User: The target is PIR Superfamily Protein from Polaribacter, possibly one domain of it: MNNSNNINKSASDTQITEKINLEELDLWISFLNSFSDEYTNLVTKASNSANKEELKNQLLNTFKNNETILNDIVNYKRATHNFIECIDLECDSFYRDTYTKIKKAYRLHFQECNLLNKKVFFRVS
The starting binder is a 65-residue minibinder: SEKEEKKKIVEEISKALDELHDAAQELMRQKARSDLSDEAKERIRAAIQALKREMQSIYSLISDL

The predicted pose of the binder on its target:
């Protein structure tokens, strides 16, 4: 049981993790596209704020980061399309490290987008 | 006041985005189960796509505030 099942479960868990990672990237692309689509509207609403210059700079930097992460995700998906050709530990480690870097960047960006949404609509009386 | 109402609405939108994002991730994990029929997997896939659309719709509500 342990010998056969552990080998099969390990291979199955690796394939499941890879499918989940690819589906997570598609979810992240969906969110990043939503921010990109709303960027101009957010800048327009920031222009009505007492801190408009600071908010517009934050929005611009976040938009640049949004496009960077989106490009990184697209490149990662393209590179991992032929993942079965990754036959050594250094190649496998590189793609796992790259995914981890993108995930960390995306999570920080997601939090920043939600913070900016709040800042843009907070009016100063 | 209108300011406090809009701030509360944006906070609710941010919470909804977090919850939809988490729900989509959980459905991806459930879809990966080996004991699911192809029909069940397809229904979960459709639910994930609906959650993506709802996130986009909710995010766009910010423009109306």
Which part of the target is in play?

Advisor: A mostly helical surface. One stretch runs from Ile16 to Lys45, and a second from Tyr106 to Val124, ending in a loop. It mixes greasy residues (Leu27, Phe31, Phe110, Phe121) with acids (Glu23, Asp26, Asp37, Glu38) and a few lysines, such as Lys118. The binder has two helices joined by a loop. Its starting sequence has no reliable modelled placement on the target, so its contacts can't be described. Structures and binding effects here are all computed predictions, not laboratory findings.

User: I'm worried that phenylalanine in place of His21, together with arginine in place of Lys52, might wreck binding. Should I be?

Advisor: Yes, binding is predicted to worsen, so the baseline stays as it is. His21 is in helix 1 and Lys52 in helix 2. The first mutation swaps a polar ring for a greasy one; the second keeps the positive charge. With no trustworthy placement before or after, the model can't say which one hurts, or why.

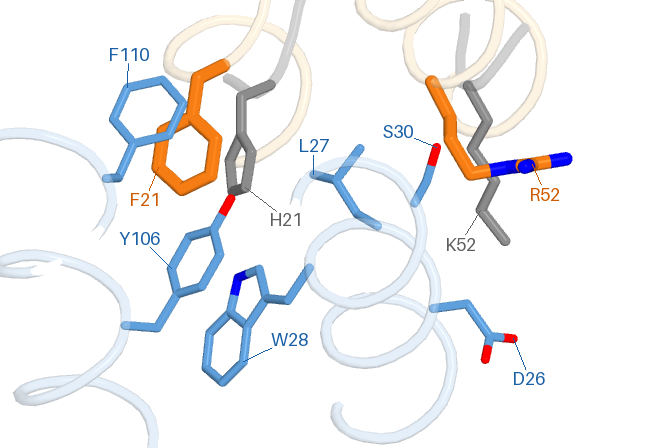
His21 to phenylalanine and Lys52 to arginine, with the old side chains in gray, the new ones in orange and target residues including Asp26, Leu27, Tyr106 and Phe110 in blue. These views use one predicted model apiece and draw its polar contacts as dashes; the discussion ignores those that don't recur across predictions.

User: Does the variant with tryptophan in place of Tyr59 lose affinity for the target?

Advisor: Yes, a loss of affinity is predicted, and Tyr59 stays. This helix 2 position keeps an aromatic ring but trades tyrosine's hydroxyl for a bulkier ring system. Either difference could matter, but there is still no dependable interface to show which.

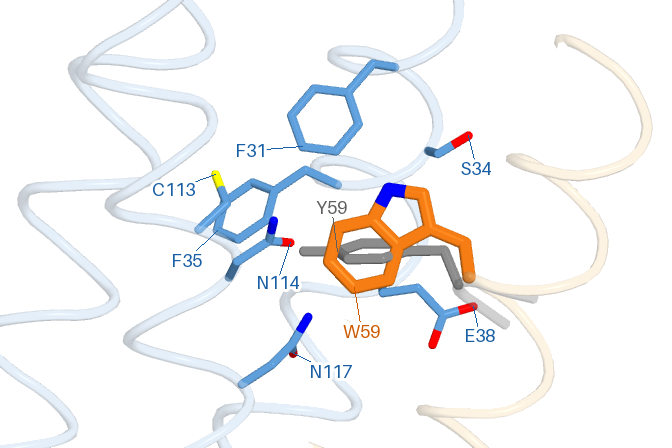
Tryptophan in place of Tyr59, drawn with target residues including Phe31, Ser34, Glu38 and Asn117.

User: I only have budget for variants that improve binding. Does phenylalanine in place of Ile62 with aspartate in place of Leu65 qualify?

Advisor: It doesn't; predicted binding goes down, and the baseline is unchanged. Ile62 is near the end of helix 2, and Leu65 is the last residue, in a loop. One mutation enlarges a greasy side chain, while the other replaces a greasy one with a negative charge. The model gives no contacts to separate their effects.

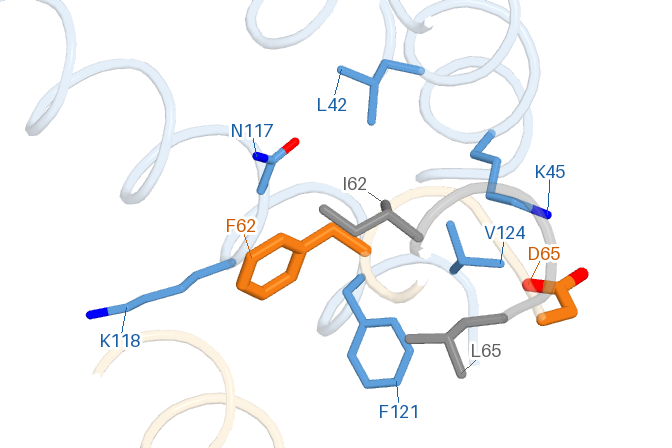
Phenylalanine in place of Ile62 and aspartate in place of Leu65, drawn with target residues including Asn117, Lys118 and Phe121.

User: Describe how the variant with threonine in place of Lys3 and tyrosine in place of Met28 binds compared with the baseline.

Advisor: It is predicted to bind more weakly, so neither mutation is kept. Both positions are in helix 1, at opposite ends. Threonine removes a positive charge, and tyrosine swaps a flexible side chain for a rigid aromatic one. No confident contacts are available to explain the result.

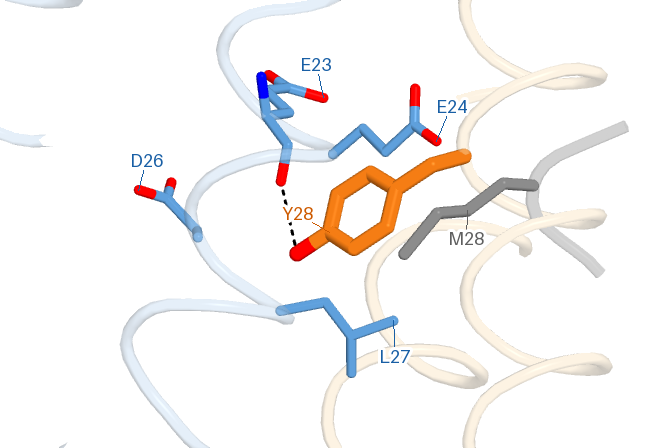
Tyrosine in place of Met28, drawn with target residues Glu23, Glu24, Asp26 and Leu27.

User: I'm worried that tyrosine in place of Met28, this time alone, might wreck binding. Should I be?

Advisor: Yes, binding is again predicted to worsen, and Met28 stays. Since Lys3 is untouched here, tyrosine at 28 is unfavorable by itself in this baseline. The reason remains open, because the interface still isn't resolved.

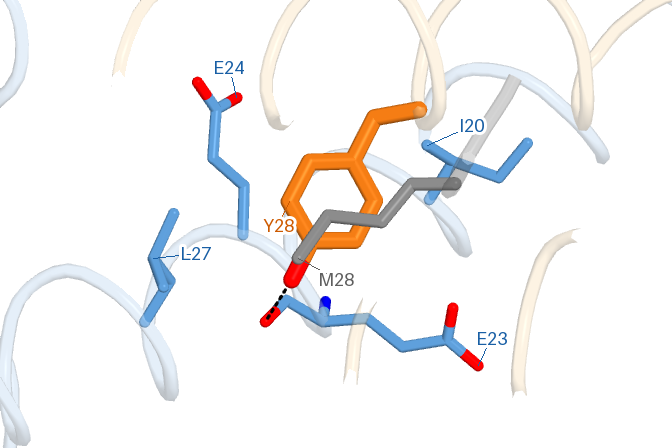
Tyrosine in place of Met28, drawn with target residues Ile20, Glu23, Glu24 and Leu27.

User: Does the variant with glutamate in place of Lys52 lose affinity for the target?

Advisor: No, it gains affinity by a large predicted margin and becomes the new baseline. Glu52 now has modelled contacts: it lies against the target's Asp26 and Leu27, and its backbone hydrogen-bonds to Ser30. Those contacts don't explain the gain. An acid beside Asp26 should, if anything, be mildly repelled.

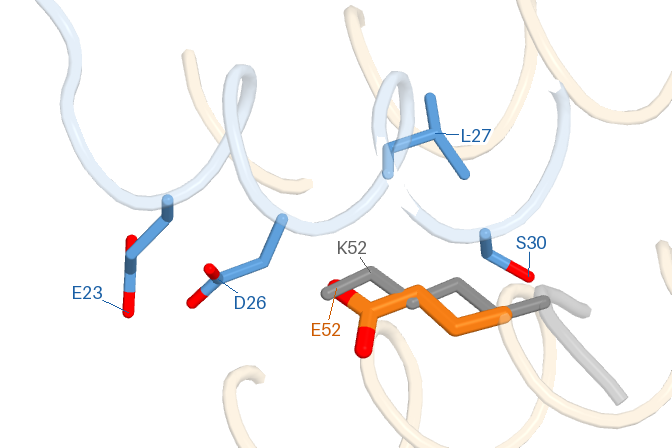
Glutamate in place of Lys52, drawn with target residues Glu23, Asp26, Leu27 and Ser30.

User: I only have budget for variants that improve binding. Does isoleucine in place of Ala32 with glutamine in place of Ile48 qualify?

Advisor: It doesn't; predicted binding falls sharply, and the Glu52 baseline stands. Ala32, at the end of helix 1, had no lasting target contact, and Ile48 in helix 2 only grazed Glu23. With both mutations the confident placement disappears. The added bulk at 32 may be to blame, or the polar group at 48, but the pair can't be separated.

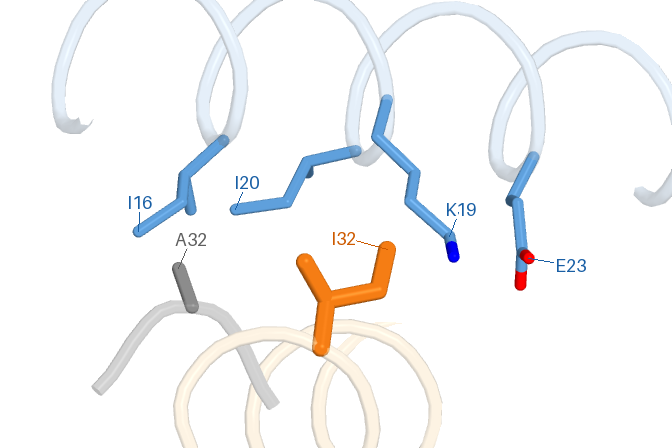
Isoleucine in place of Ala32, drawn with target residues Ile16, Lys19, Ile20 and Glu23.

User: Describe how the variant with arginine in place of Glu11 and aspartate in place of Glu52 binds compared with the baseline.

Advisor: It is predicted to bind far more weakly, and both glutamates stay. Glu11, in helix 1, had light contact with the target's Lys118 and Phe122; Glu52 had the contacts already described. The variant has no reliable placement. Arginine would bring positive charge towards Lys118, a plausible cost, but the shorter acid at 52 could also contribute.

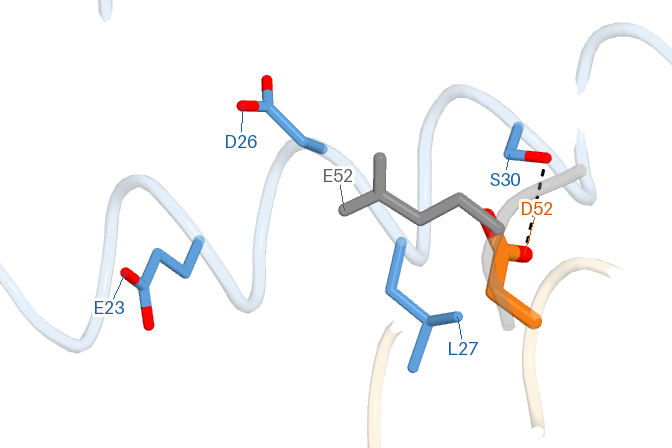
Aspartate in place of Glu52, drawn with target residues Glu23, Asp26, Leu27 and Ser30.

User: I'm worried that valine in place of Ser60 might wreck binding. Should I be?

Advisor: Yes, binding is predicted to worsen badly, and Ser60 is retained. This small helix 2 residue made only slight contact with the target's Glu38, and the valine variant loses its confident placement. A greasy side chain may suit the neighborhood of an acid less well, though so light a contact hardly accounts for so large a drop.

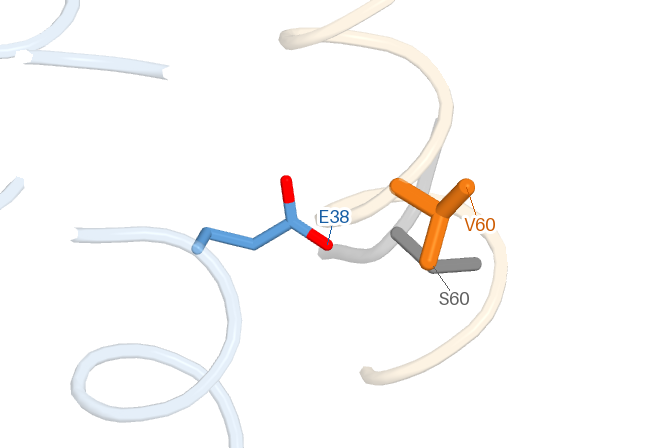
Valine in place of Ser60, drawn with target residue Glu38.

User: Does the variant with lysine in place of Arg45 and arginine in place of Gln56 lose affinity for the target?

Advisor: No, it is predicted to gain affinity, and both mutations join the baseline. Position 45, in helix 2, touches Glu23 lightly before and after. Further along that helix, Gln56 brushed Ser30 and Ser34, whereas Arg56 forms a salt bridge with Asp37. That new pairing of opposite charges is the likelier source of the gain, but the two mutations weren't tested apart.

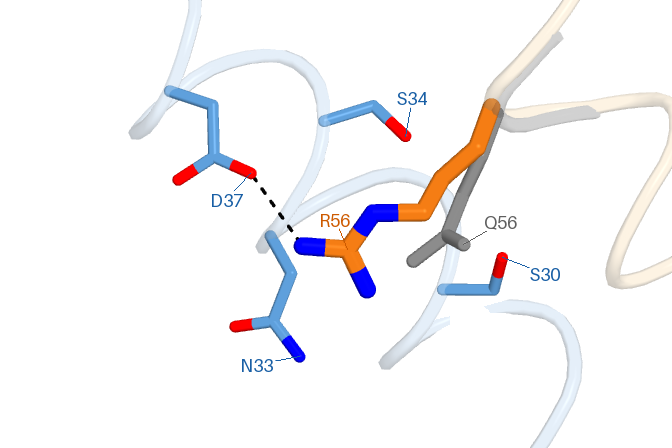
Arginine in place of Gln56, drawn with target residues Ser30, Asn33, Ser34 and Asp37.

User: I only have budget for variants that improve binding. Does glycine in place of Leu17 with histidine in place of Leu65 qualify?

Advisor: It doesn't; predicted binding drops heavily, and both leucines stay. Leu17 in helix 1 rested against the target's Phe110, and Leu65 at the far end of the chain against Phe121. The variant has no confident placement. Losing greasy surface opposite two phenylalanines probably hurts, in shares that can't be assigned.

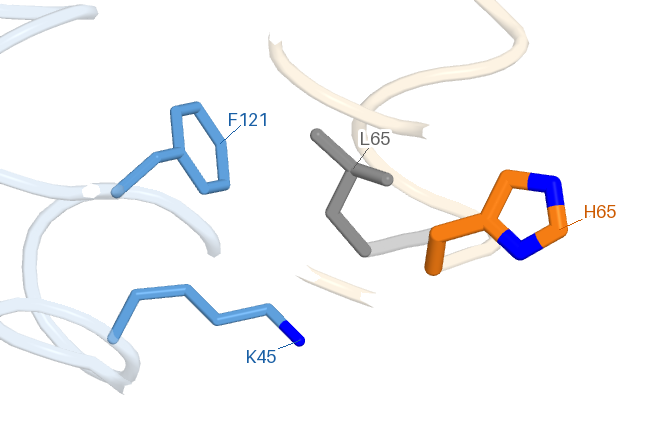
Histidine in place of Leu65, drawn with target residues Lys45 and Phe121.

User: Describe how the variant with isoleucine in place of Met28 binds compared with the baseline.

Advisor: It is predicted to bind more tightly, and Ile28 is carried forward. Met28 lay against Glu23 and Glu24; Ile28 keeps both and adds Ile20 and Leu27. The extra greasy contact is a reasonable explanation. Elsewhere, Gln25 gains contact with Leu27, and Glu52 gains Ser30 and is no longer crowded by Asp26, while Ser14 and Leu17 lose their contacts with Asn114 and Phe110.

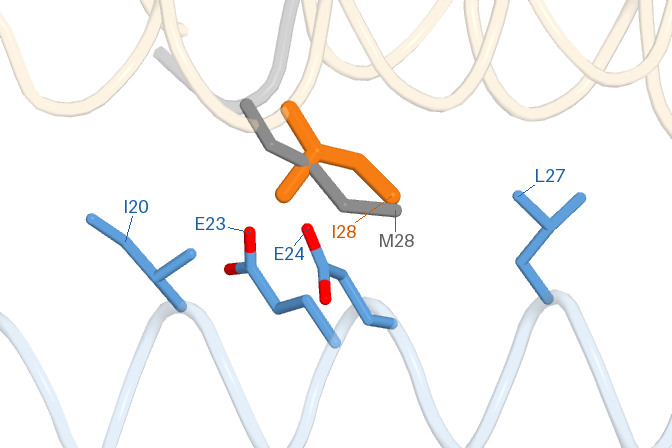
Isoleucine in place of Met28, drawn with target residues Ile20, Glu23, Glu24 and Leu27.

User: I'm worried that glutamate in place of Arg56, together with glutamate in place of Ile62, might wreck binding. Should I be?

Advisor: Yes, binding is predicted to worsen severely, so Arg56 and Ile62 stay. Arg56 had its salt bridge to Asp37; Glu56 merely skims Ser34. Ile62 sat against Asn117 and Phe121, and Glu62 stays there, adding a hydrogen bond to Asn117. Leu65 also loses Phe121. Swapping attraction for likely repulsion near Asp37 fits the result, but the change at 62 may matter too.

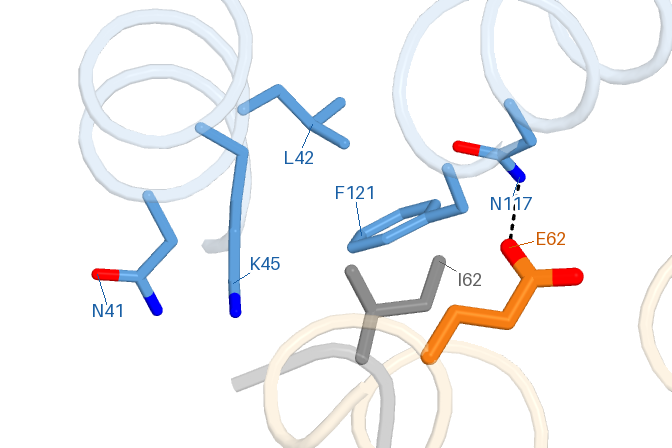
Glutamate in place of Ile62, drawn with target residues including Asn41, Lys45, Asn117 and Phe121.

User: Does the variant with glutamine in place of Met55 and histidine in place of Tyr59 lose affinity for the target?

Advisor: Yes, a large loss of affinity is predicted, and the baseline holds. In helix 2, Met55 touched Leu27 and Phe31; Gln55 keeps only Phe31. Tyr59 reached Phe31, Ser34, Phe35, Glu38 and Asn117, with a hydrogen bond to Asn117. His59 loses Glu38 and Asn117 and hydrogen-bonds to Ser34 instead. The smaller ring's shorter reach may be part of the problem, alongside the more polar residue at 55.

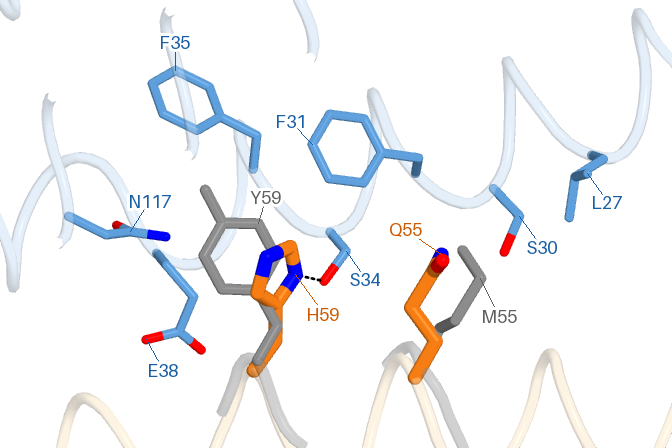
Histidine in place of Tyr59 and glutamine in place of Met55, drawn with target residues including Leu27, Phe31, Glu38 and Asn117.

User: I only have budget for variants that improve binding. Does valine in place of Lys6 with lysine in place of Glu52 qualify?

Advisor: It qualifies; predicted binding goes up, and both mutations enter the baseline. Lys6, near the start of helix 1, had no lasting target contact, while Val6 settles against Phe121. Lys52 restores the original residue and keeps Glu52's contacts with Leu27 and Ser30. The new greasy contact at 6 may explain the gain, but the pair leaves the credit unsettled.

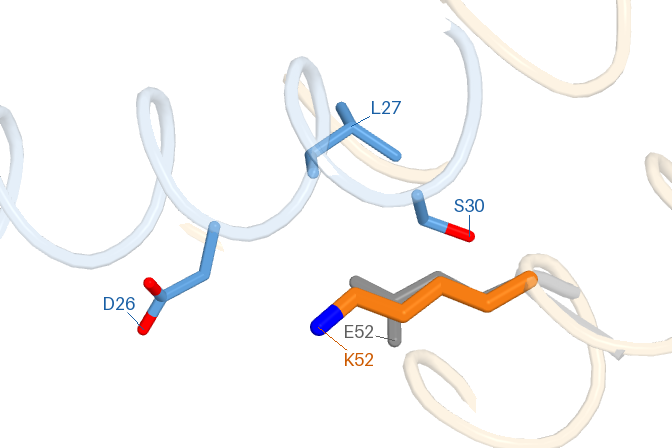
Lysine in place of Glu52, drawn with target residues Asp26, Leu27 and Ser30.

User: Describe how the variant with proline in place of the binder's Ser34 and alanine in place of Ser63 binds compared with the baseline.

Advisor: It is predicted to bind more weakly, and both serines remain. The binder's Ser34, in the loop between the helices, has no steady target contact, and neither does proline. Ser63 in helix 2 hydrogen-bonds to the target's Glu38 and Asn41, and its backbone to Lys45. Ala63 keeps only contact with Glu38. Losing the serine's polar group probably contributes, though proline's effect isn't isolated.

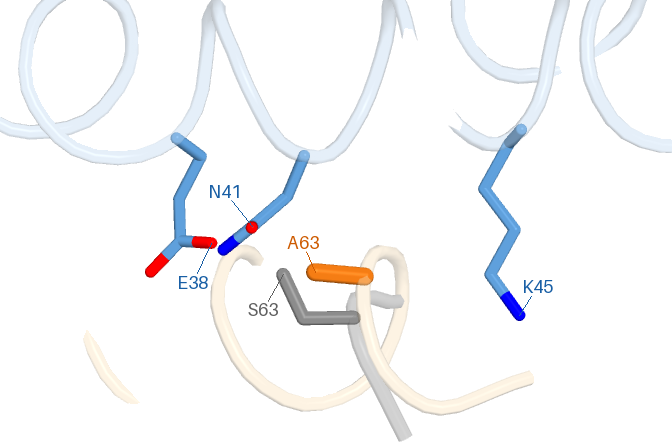
Alanine in place of Ser63, drawn with target residues Glu38, Asn41 and Lys45.

User: I'm worried that glutamine in place of Glu11, together with phenylalanine in place of Leu17, might wreck binding. Should I be?

Advisor: Yes, binding is predicted to worsen greatly, and neither mutation is kept. Glu11 lay against Lys118, but Gln11 has no steady contact. Leu17 lightly touched Phe110, Asn114 and Asn117; Phe17 presses on Phe31 and Phe110. Losing the negative charge opposite Lys118 may therefore outweigh the added aromatic contact, but the mutations weren't separated.

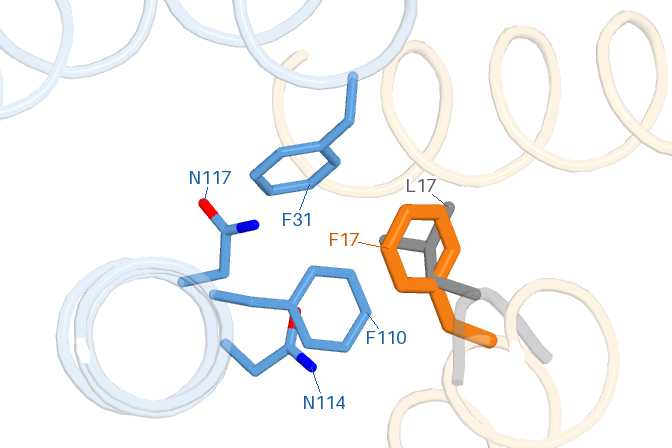
Phenylalanine in place of Leu17, drawn with target residues Phe31, Phe110, Asn114 and Asn117.

User: Which design comes out best overall?

Advisor: The one with Val6, Ile28, Lys45 and Arg56, and with Lys52 as in the starting sequence. It is predicted to bind far better than the start, and its modelled interface is confident. The full sequence is: SEKEEVKKIVEEISKALDELHDAAQELIRQKARSDLSDEAKERIKAAIQALKREMRSIYSLISDL

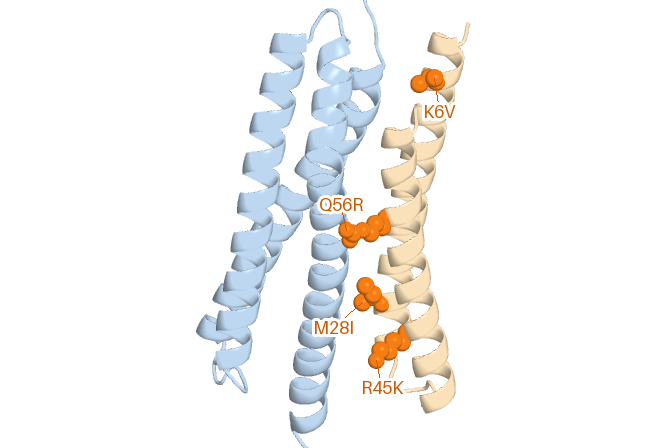
The whole final complex, with the target in pale blue, the binder in pale orange and the side chains that differ from the start as orange spheres.

User: So what does this target want from a binder?

Advisor: The predictions favor greasy side chains where the target is greasy. Ile28 nestles among Ile20, Leu27 and the neighboring acids; it improves on methionine, while tyrosine did worse in the starting background. Val6, Val10, Ile62 and Leu65 all meet Phe121. Polar or charged replacements at 62 and 65 went with losses, though always beside another mutation.

Charge should complement the target. Arg56 pairs with Asp37 and Lys31 with Glu23, while Glu11 faces Lys118. Removing or reversing the charge at 11 or 56 coincided with large predicted losses, again in paired variants.

Some positions need a particular polar group. Tyr59 combines broad contact with a hydrogen bond to Asn117, and tryptophan alone was worse there. His21 hydrogen-bonds to Tyr106, and Ser63 to Glu38 and Asn41. Ser60 is best left small and polar, since valine alone was costly.

Position 52 resists a simple rule: glutamate helped greatly at first, yet lysine returned in a better design alongside Val6. What to avoid, on these predictions, is acid near Asp37, positive charge near Lys118, and trading away Tyr59 for another aromatic ring.